# An antibody Fv against a DUF6275 family protein

A tyrosine in a helical stretch of the target, a DUF6275 family protein from Micrococcaceae, sat where both chains of the starting antibody met it.

Target sequence: MSEQDADQFLRKAKDAVITVEYPHHQFIPNELYVVWFCKALGNWKALVSTDVWDGAYWEVTYNGAKQEAYVDTYKKLSNVCIPDRT

Starting design: VH: QVQLVQSGAEVRKPGASVTVSCKTSGYTFTDYFMVWVRQAPGQGLEWMGVISALYNLAYFAQKFKGRVTLTRDTSTSTVFMELSSLRSDDTAIYYCARGYYDDSTNSYSYALAFWGQGTLVTVSS VL: DIVMTQSPLSLPVTPGEAASISCRSSQSLPDYNGKYRLDWYLQKPGQSPQLLIYLASNRFTGVPHRFSGSGSGTEFTLKISRVEAEDVGVYYCMQHHKIPTFGQGTKVEIK

This is the structural model for those sequences.
Amino acid sequence: MSEQDADQFLRKAKDAVITVEYPHHQFIPNELYVVWFCKALGNWKALVSTDVWDGAYWEVTYNGAKQEAYVDTYKKLSNVCIPDRT
Amino acid sequence: QVQLVQSGAEVRKPGASVTVSCKTSGYTFTDYFMVWVRQAPGQGLEWMGVISALYNLAYFAQKFKGRVTLTRDTSTSTVFMELSSLRSDDTAIYYCARGYYDDSTNSYSYALAFWGQGTLVTVSS
Amino acid sequence: DIVMTQSPLSLPVTPGEAASISCRSSQSLPDYNGKYRLDWYLQKPGQSPQLLIYLASNRFTGVPHRFSGSGSGTEFTLKISRVEAEDVGVYYCMQHHKIPTFGQGTKVEIK
């Protein structure tokens, strides 16, 4: 995959998050980062996160045949400190 | 050169629907959101809604929910705004507008840098 | 919805004088890496609106340096250091932190 091809998919992944989050926070691309992505033929999947919100992730799945994306939103429900020492 | 060219003026009776088109050129159509703004005679600007050209997903100001539909045709690089159940207070100039790419932050800005010429919609009995 | 309130609503000026327009939001707009989602537009008579200032303080391309924006939280200001005849029109602020809303406009005219 060329560097230009990877940049296009990273942008599309971020744009999917921006699109679905528009009414809550109008993210700009540099507020988001792609944790990982994979592409096979015309389909791709990416995990997107942000430093703007603690504990937020979006899993973006693109179906090339349908030309549509699915965005799963994940939010941290809890954070508990478990000390290692007594 | 970015251009947003809107369809011509429309006259409608109350209760009808109207569709205004916004044909785009000079940029990659699917890279940007398109916003619709209206302005009644002698009044201020009113934000109506936005559409993602890439994903065909739209959001609206609460006032317009249920009456406005935004669609697009990627093959013609055109966005369409349909307003239904028209009332006389829907008489206004309707604008399409687009954000821009901010080279200084290497990212998109949602400030409305490019505007169509406006389309007058007159609703009268 | 976030209500944007502009003042003054009418601003007659003499060319060469400074002008100041304020915009207050009903909710605090968050600081986003030193930027606020608040823009300023000018609509000259008979024309479409044009972008002047984005993210509270950044001049859009081609906008003269006599225009400047500032502010934070709930209070934002557009200043024109020396008003020229071509600056007449209606000025609007718009927030886009949430579903965007415009202020009611400030008409600047030569007295």

All structures and binding effects here came from computation, and none was measured. HC and LC mark the antibody's heavy and light chains, each numbered sequentially; residues without either label belong to the target.

That tyrosine, Y22, lay against HC F33, W47, V50 and Y59 and LC I99. To one side, HC CDR1 and CDR2 covered the helix from R11 to T19. To the other, HC CDR3 and the LC met the loop from H25 to I28. Each candidate was built on the incumbent, the best design so far, and compared with it.

## The helix and the H25 loop

The first candidate changed HC S to Y at position 52, L to N at 54 and Y to F at 55, plus LC R to N at 37. Predicted affinity decreased sharply, and it was dropped. No reliable pose emerged, so any explanation rests on the old contacts. Phenylalanine lacks the hydroxyl available to HC Y55, which had hydrogen-bonded to the K12 backbone, and asparagine could not replace the salt bridge from LC R37 to E31.

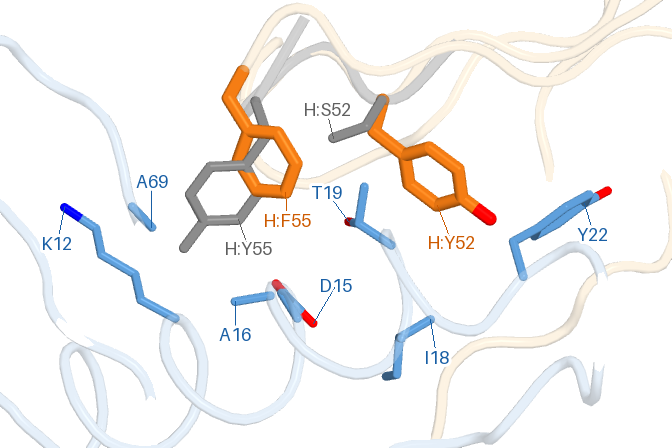
HC Y to F at 55 and S to Y at 52 are overlaid on the earlier pose near K12, D15 and T19, with old side chains gray, new ones orange and target residues blue. Dashes in these pictures mark polar contacts in a single prediction; the discussion ignores those that don't recur across predictions.

Next came HC S to H at position 52 and Y to V at 55, with LC R to H at 37 and P to V at 100. Predicted affinity decreased, and the starting design stayed. The pose was again uncertain. Valine may have been too short to cover D15, A16 and T19 as HC Y55 had.

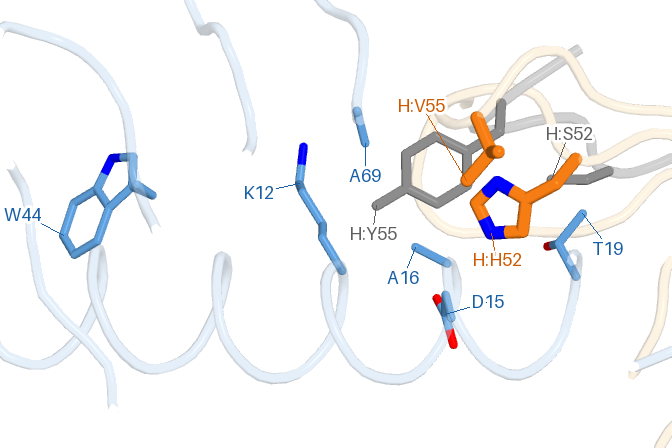
HC Y to V at 55 and S to H at 52 appear with K12, D15, A16 and T19.

Pairing HC D to Y at position 31 with L to S at 54 increased predicted affinity, giving a new incumbent. HC Y31 gave up the aspartate's salt bridge to R11, but still packed there and added a hydrogen bond through its own backbone. HC S54 hydrogen-bonded to D15, where leucine had only packed. A small hydroxyl plausibly suited that carboxylate, though neither mutation was tested alone. Elsewhere, the LC R37 salt bridge disappeared.

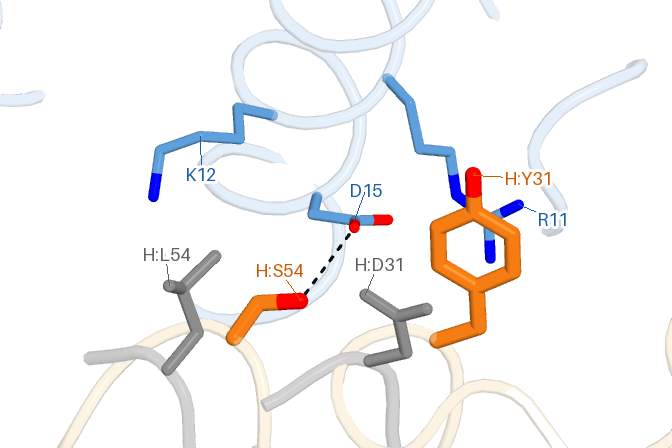
HC L to S at 54 and D to Y at 31 are shown beside R11, K12 and D15.

With HC L to K at position 57 alone, predicted affinity increased, and the lysine was carried forward. Both side chains packed on T19, as lysine's hydrocarbon stem allows. The LC R37 salt bridge to E31 returned while some other contacts faded, leaving no clear explanation for the gain.

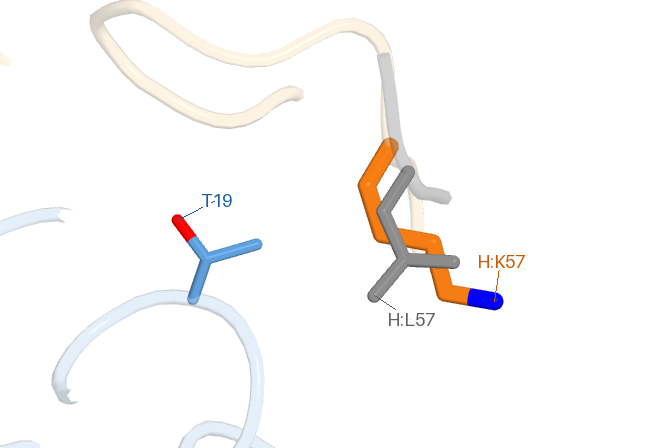
HC L to K at 57 is shown against T19.

Another candidate reverted HC Y to D at position 31 and S to L at 54, adding LC H to V at 97 and I to A at 99. It showed a large decrease in predicted affinity and was discarded. The R11 salt bridge returned, but HC L54 packed on K12 and offered D15 no hydrogen bond. LC A99 lost the isoleucine's contact with Y22 and P23, so a thinner hydrophobic core may have contributed.

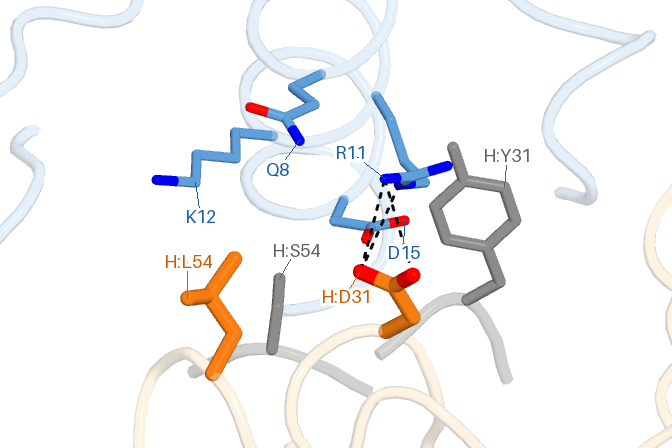
HC Y to D at 31 and S to L at 54 appear near R11, K12 and D15.

## The edge around I28 and N30

HC S to Q at position 107 left predicted affinity essentially unchanged and was not adopted. Serine had grazed I28, whereas the longer glutamine rested on N30, apparently to little benefit.

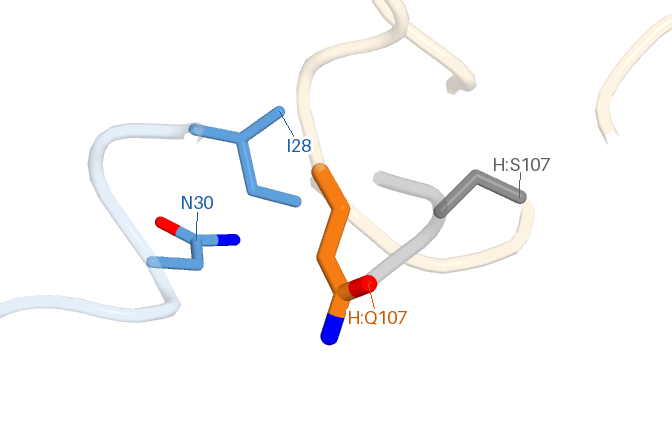
HC S to Q at 107 is shown by I28 and N30, with the old binder overlaid on the new pose.

HC S to Q at position 107 then came with HC N to G at 56 and LC K to H at 35 and H to D at 97. Predicted affinity increased, and all four entered the incumbent. HC 56 and LC 35 made no lasting target contact before or after, and the other two only brushed it. HC Y55 gained packing on T19, while HC S54 traded its D15 hydrogen bond for packing. Glycine might have eased the CDR2 turn, but the contacts did not settle the cause.

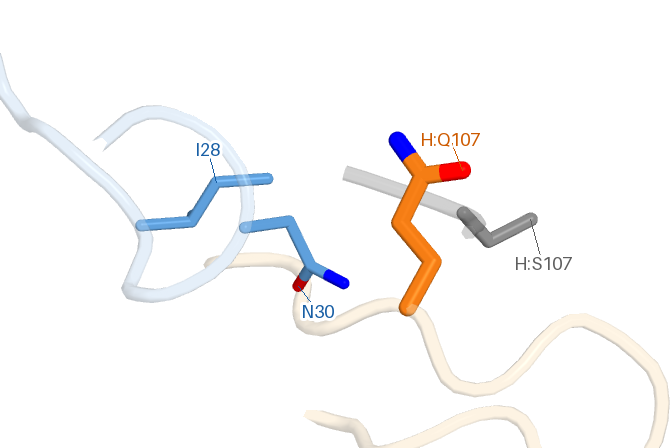
HC S to Q at 107 appears near I28 and N30, with the previous binder superimposed.

## Y22 and the surrounding aromatic contacts

Four HC mutations followed: T to K at position 30, F to K at 33, Q to H at 107 and Y to T at 110. Predicted affinity decreased steeply, and the incumbent held. The variant could not be placed with confidence. HC F33 had covered I18 and Y22, while HC Y110 had spanned Y22 and Q26 to I28 and hydrogen-bonded to the F27 backbone. Replacing those rings with a charged chain and a short one probably undermined the centre.

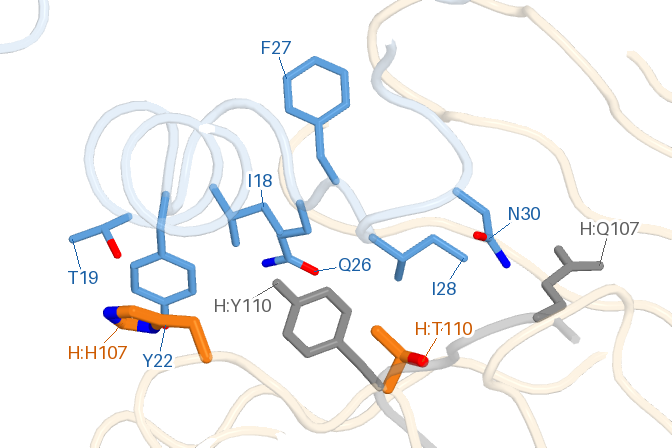
HC Y to T at 110 and Q to H at 107 are drawn with Y22, Q26, F27, I28 and N30.

HC V to I at position 50 with Y to A at 59 caused a large decrease in predicted affinity, and neither was kept. Isoleucine still packed on Y22. Alanine, however, hardly reached it, losing the tyrosine's P23 contact and its hydrogen bond to the T19 backbone. That made position 59 the likelier cause.

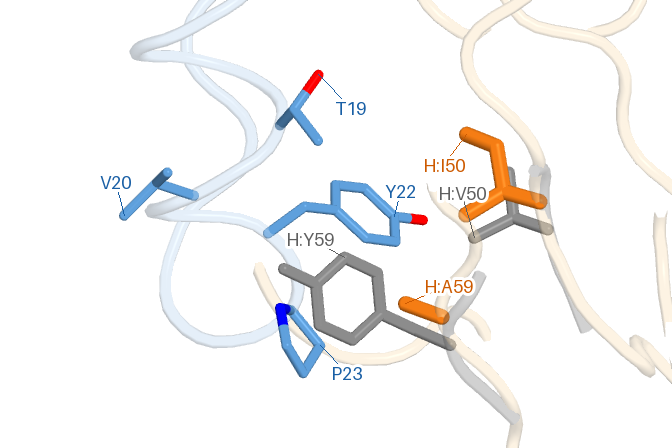
HC Y to A at 59 and V to I at 50 appear beside T19, Y22 and P23.

For HC Y to F at position 108 with LC D to E at 97, predicted affinity decreased markedly, so the pair was set aside. No dependable pose was found. HC Y108 had hydrogen-bonded to R11, packed on R11, I28 and P29, and bonded to N30 through its backbone. Since LC D97 only skimmed Q26, the missing hydroxyl was the stronger suspect.

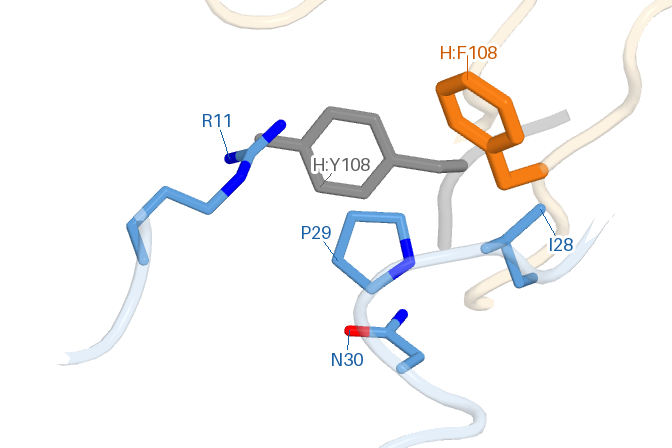
HC Y to F at 108 is shown among R11, I28, P29 and N30.

The next candidate combined HC S to V at position 54, Y to D at 55 and Y to P at 108 with LC K to R at 98. Predicted affinity decreased greatly, and it was rejected. Its placement was unresolved. Aspartate would have put negative charge near D15 and removed a ring that by then also reached A69, while proline could not reproduce the bond from HC Y108 to R11.

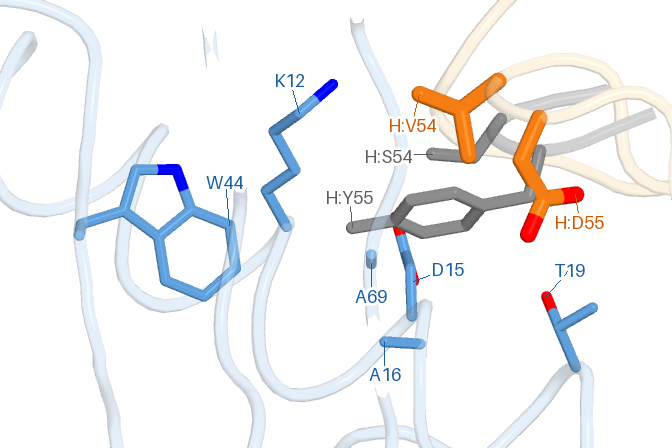
HC Y to D at 55 and S to V at 54 are overlaid on the earlier pose near K12, D15, T19 and A69.

HC F to G at position 33, S to A at 54, Y to M at 55 and Y to F at 108 also brought a steep decrease in predicted affinity and went no further. Without a trustworthy pose, the losses could only be inferred: glycine offered I18 and Y22 no side chain, and both tyrosine hydroxyls were gone.

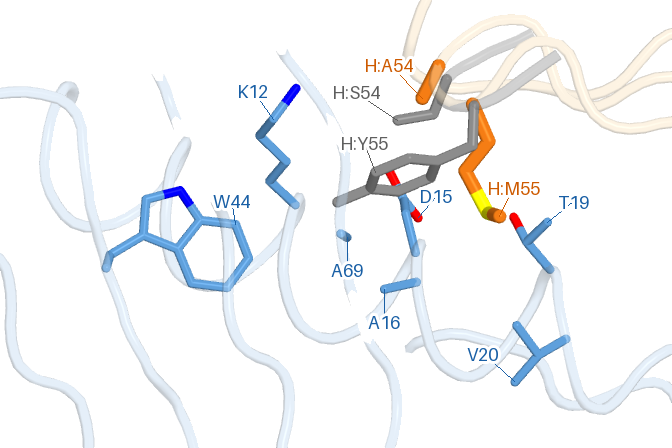
HC Y to M at 55 and S to A at 54 are laid over the earlier pose beside K12, D15, A16 and T19.

## The H25 loop and the interface rim

HC Y to F at position 31 accompanied LC Y to A at 32, R to K at 37 and D to N at 97. Predicted affinity decreased, leaving the incumbent in place. HC F31 preserved the R11 contacts, but LC A32 lost the tyrosine's packing and hydrogen bond with H25. LC K37 kept the bond to the Q26 backbone and lost H25 and E31. Arginine's broad guanidinium group seemed better able to bridge these partners.

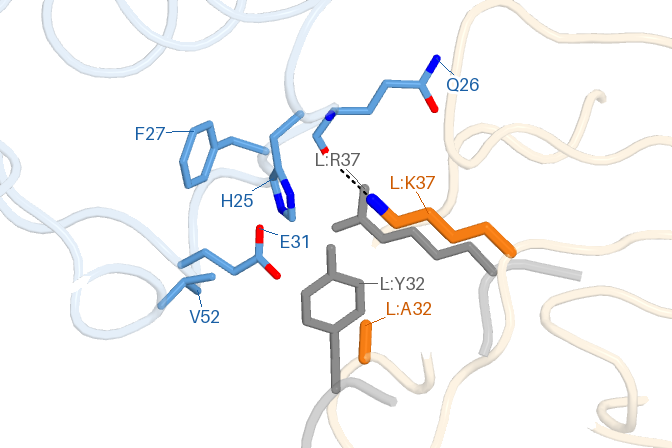
LC R to K at 37 and Y to A at 32 appear with H25, Q26 and E31.

After HC Y to G at position 101, predicted affinity was about the same, and the tyrosine stayed. Neither residue touched the target consistently, which probably explained why so large a deletion of side chain was tolerated.

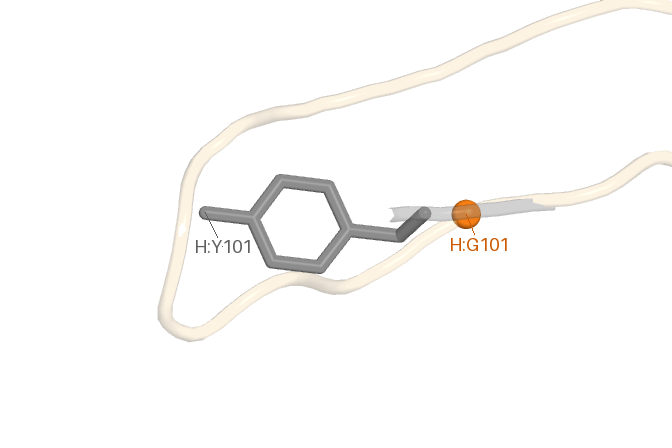
HC Y to G at 101 is shown, with no target residue close enough to draw.

A further candidate carried HC T to S at position 30 and S to Y at 54, with LC D to G at 97 and P to L at 100. Predicted affinity decreased sharply, and it was abandoned. HC Y54 left D15 to pack on and hydrogen-bond with K12, while the other positions remained marginal contacts. Bulk at HC 54 or loss of the loop-stiffening proline may have been costly; the contacts alone did not say.

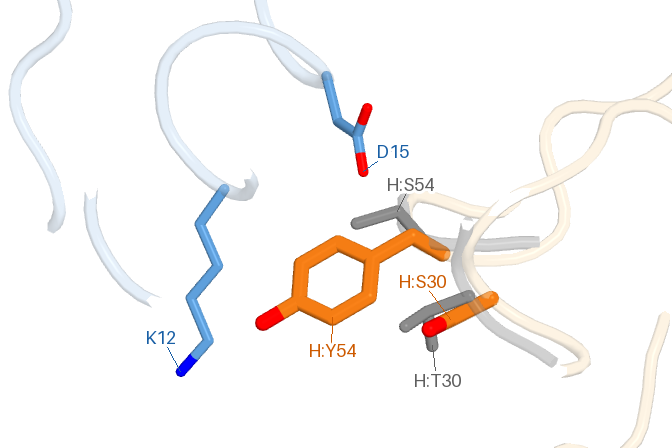
HC S to Y at 54 and T to S at 30 are drawn near K12 and D15.

HC Y to F at position 31 with LC D to S at 97 held predicted affinity roughly level, and the incumbent remained. Phenylalanine retained the packing and backbone hydrogen bond with R11, and serine grazed Q26 as aspartate had. This tyrosine's hydroxyl therefore appeared dispensable.

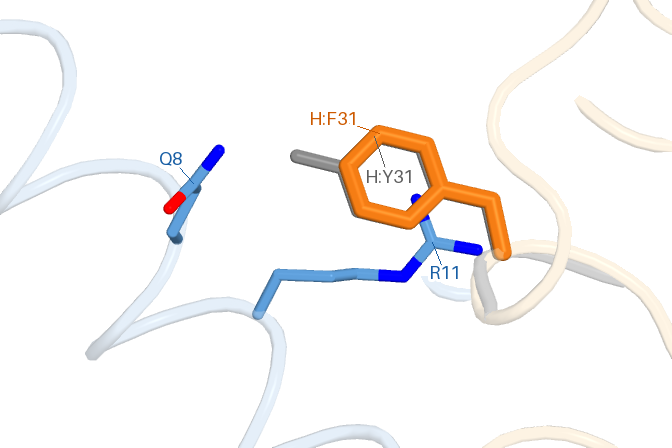
HC Y to F at 31 is shown beside Q8 and R11.

## The whole interface

The best design was the seventh candidate: VH: QVQLVQSGAEVRKPGASVTVSCKTSGYTFTYYFMVWVRQAPGQGLEWMGVISASYGKAYFAQKFKGRVTLTRDTSTSTVFMELSSLRSDDTAIYYCARGYYDDSTNQYSYALAFWGQGTLVTVSS VL: DIVMTQSPLSLPVTPGEAASISCRSSQSLPDYNGHYRLDWYLQKPGQSPQLLIYLASNRFTGVPHRFSGSGSGTEFTLKISRVEAEDVGVYYCMQHDKIPTFGQGTKVEIK

It carried HC D to Y at 31, L to S at 54, N to G at 56, L to K at 57 and S to Q at 107, plus LC K to H at 35 and H to D at 97. Its predicted affinity was far above that of the start, although the modelled interface was only moderately confident.

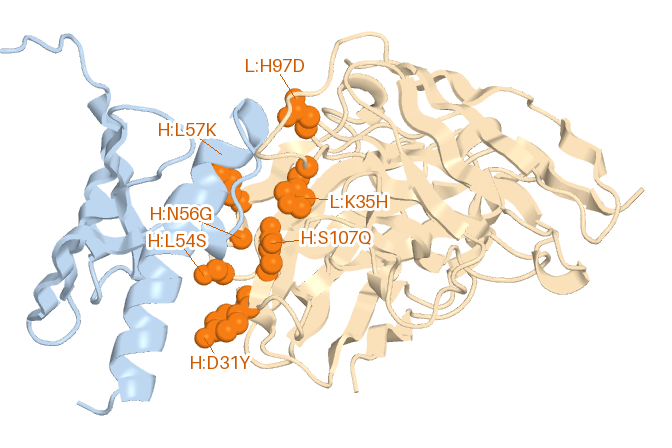
The final complex is shown with the target pale blue, the binder pale orange and side chains differing from the start as orange spheres.

The predictions favored a hydrophobic cradle for Y22, built from HC F33, W47, V50, Y59 and Y110 and LC I99. They favored tyrosines at HC 55, 59, 108 and 110, where rings could pack and hydroxyls could reach the target's backbone or R11. Along the helix, the preferred pattern was an aromatic at HC 31 against R11, small serines at HC 52 and 54 by T19 and D15, and lysine at HC 57. On the opposite side, it was LC Y32 against H25 and LC R37 linking H25, Q26 and E31.

Most of these preferences came from grouped mutations and remained inferences. With that caution, the predictions argued against shrinking the central hydrophobic residues, removing the bonding tyrosine hydroxyls, crowding HC 52 or 54, and replacing LC R37.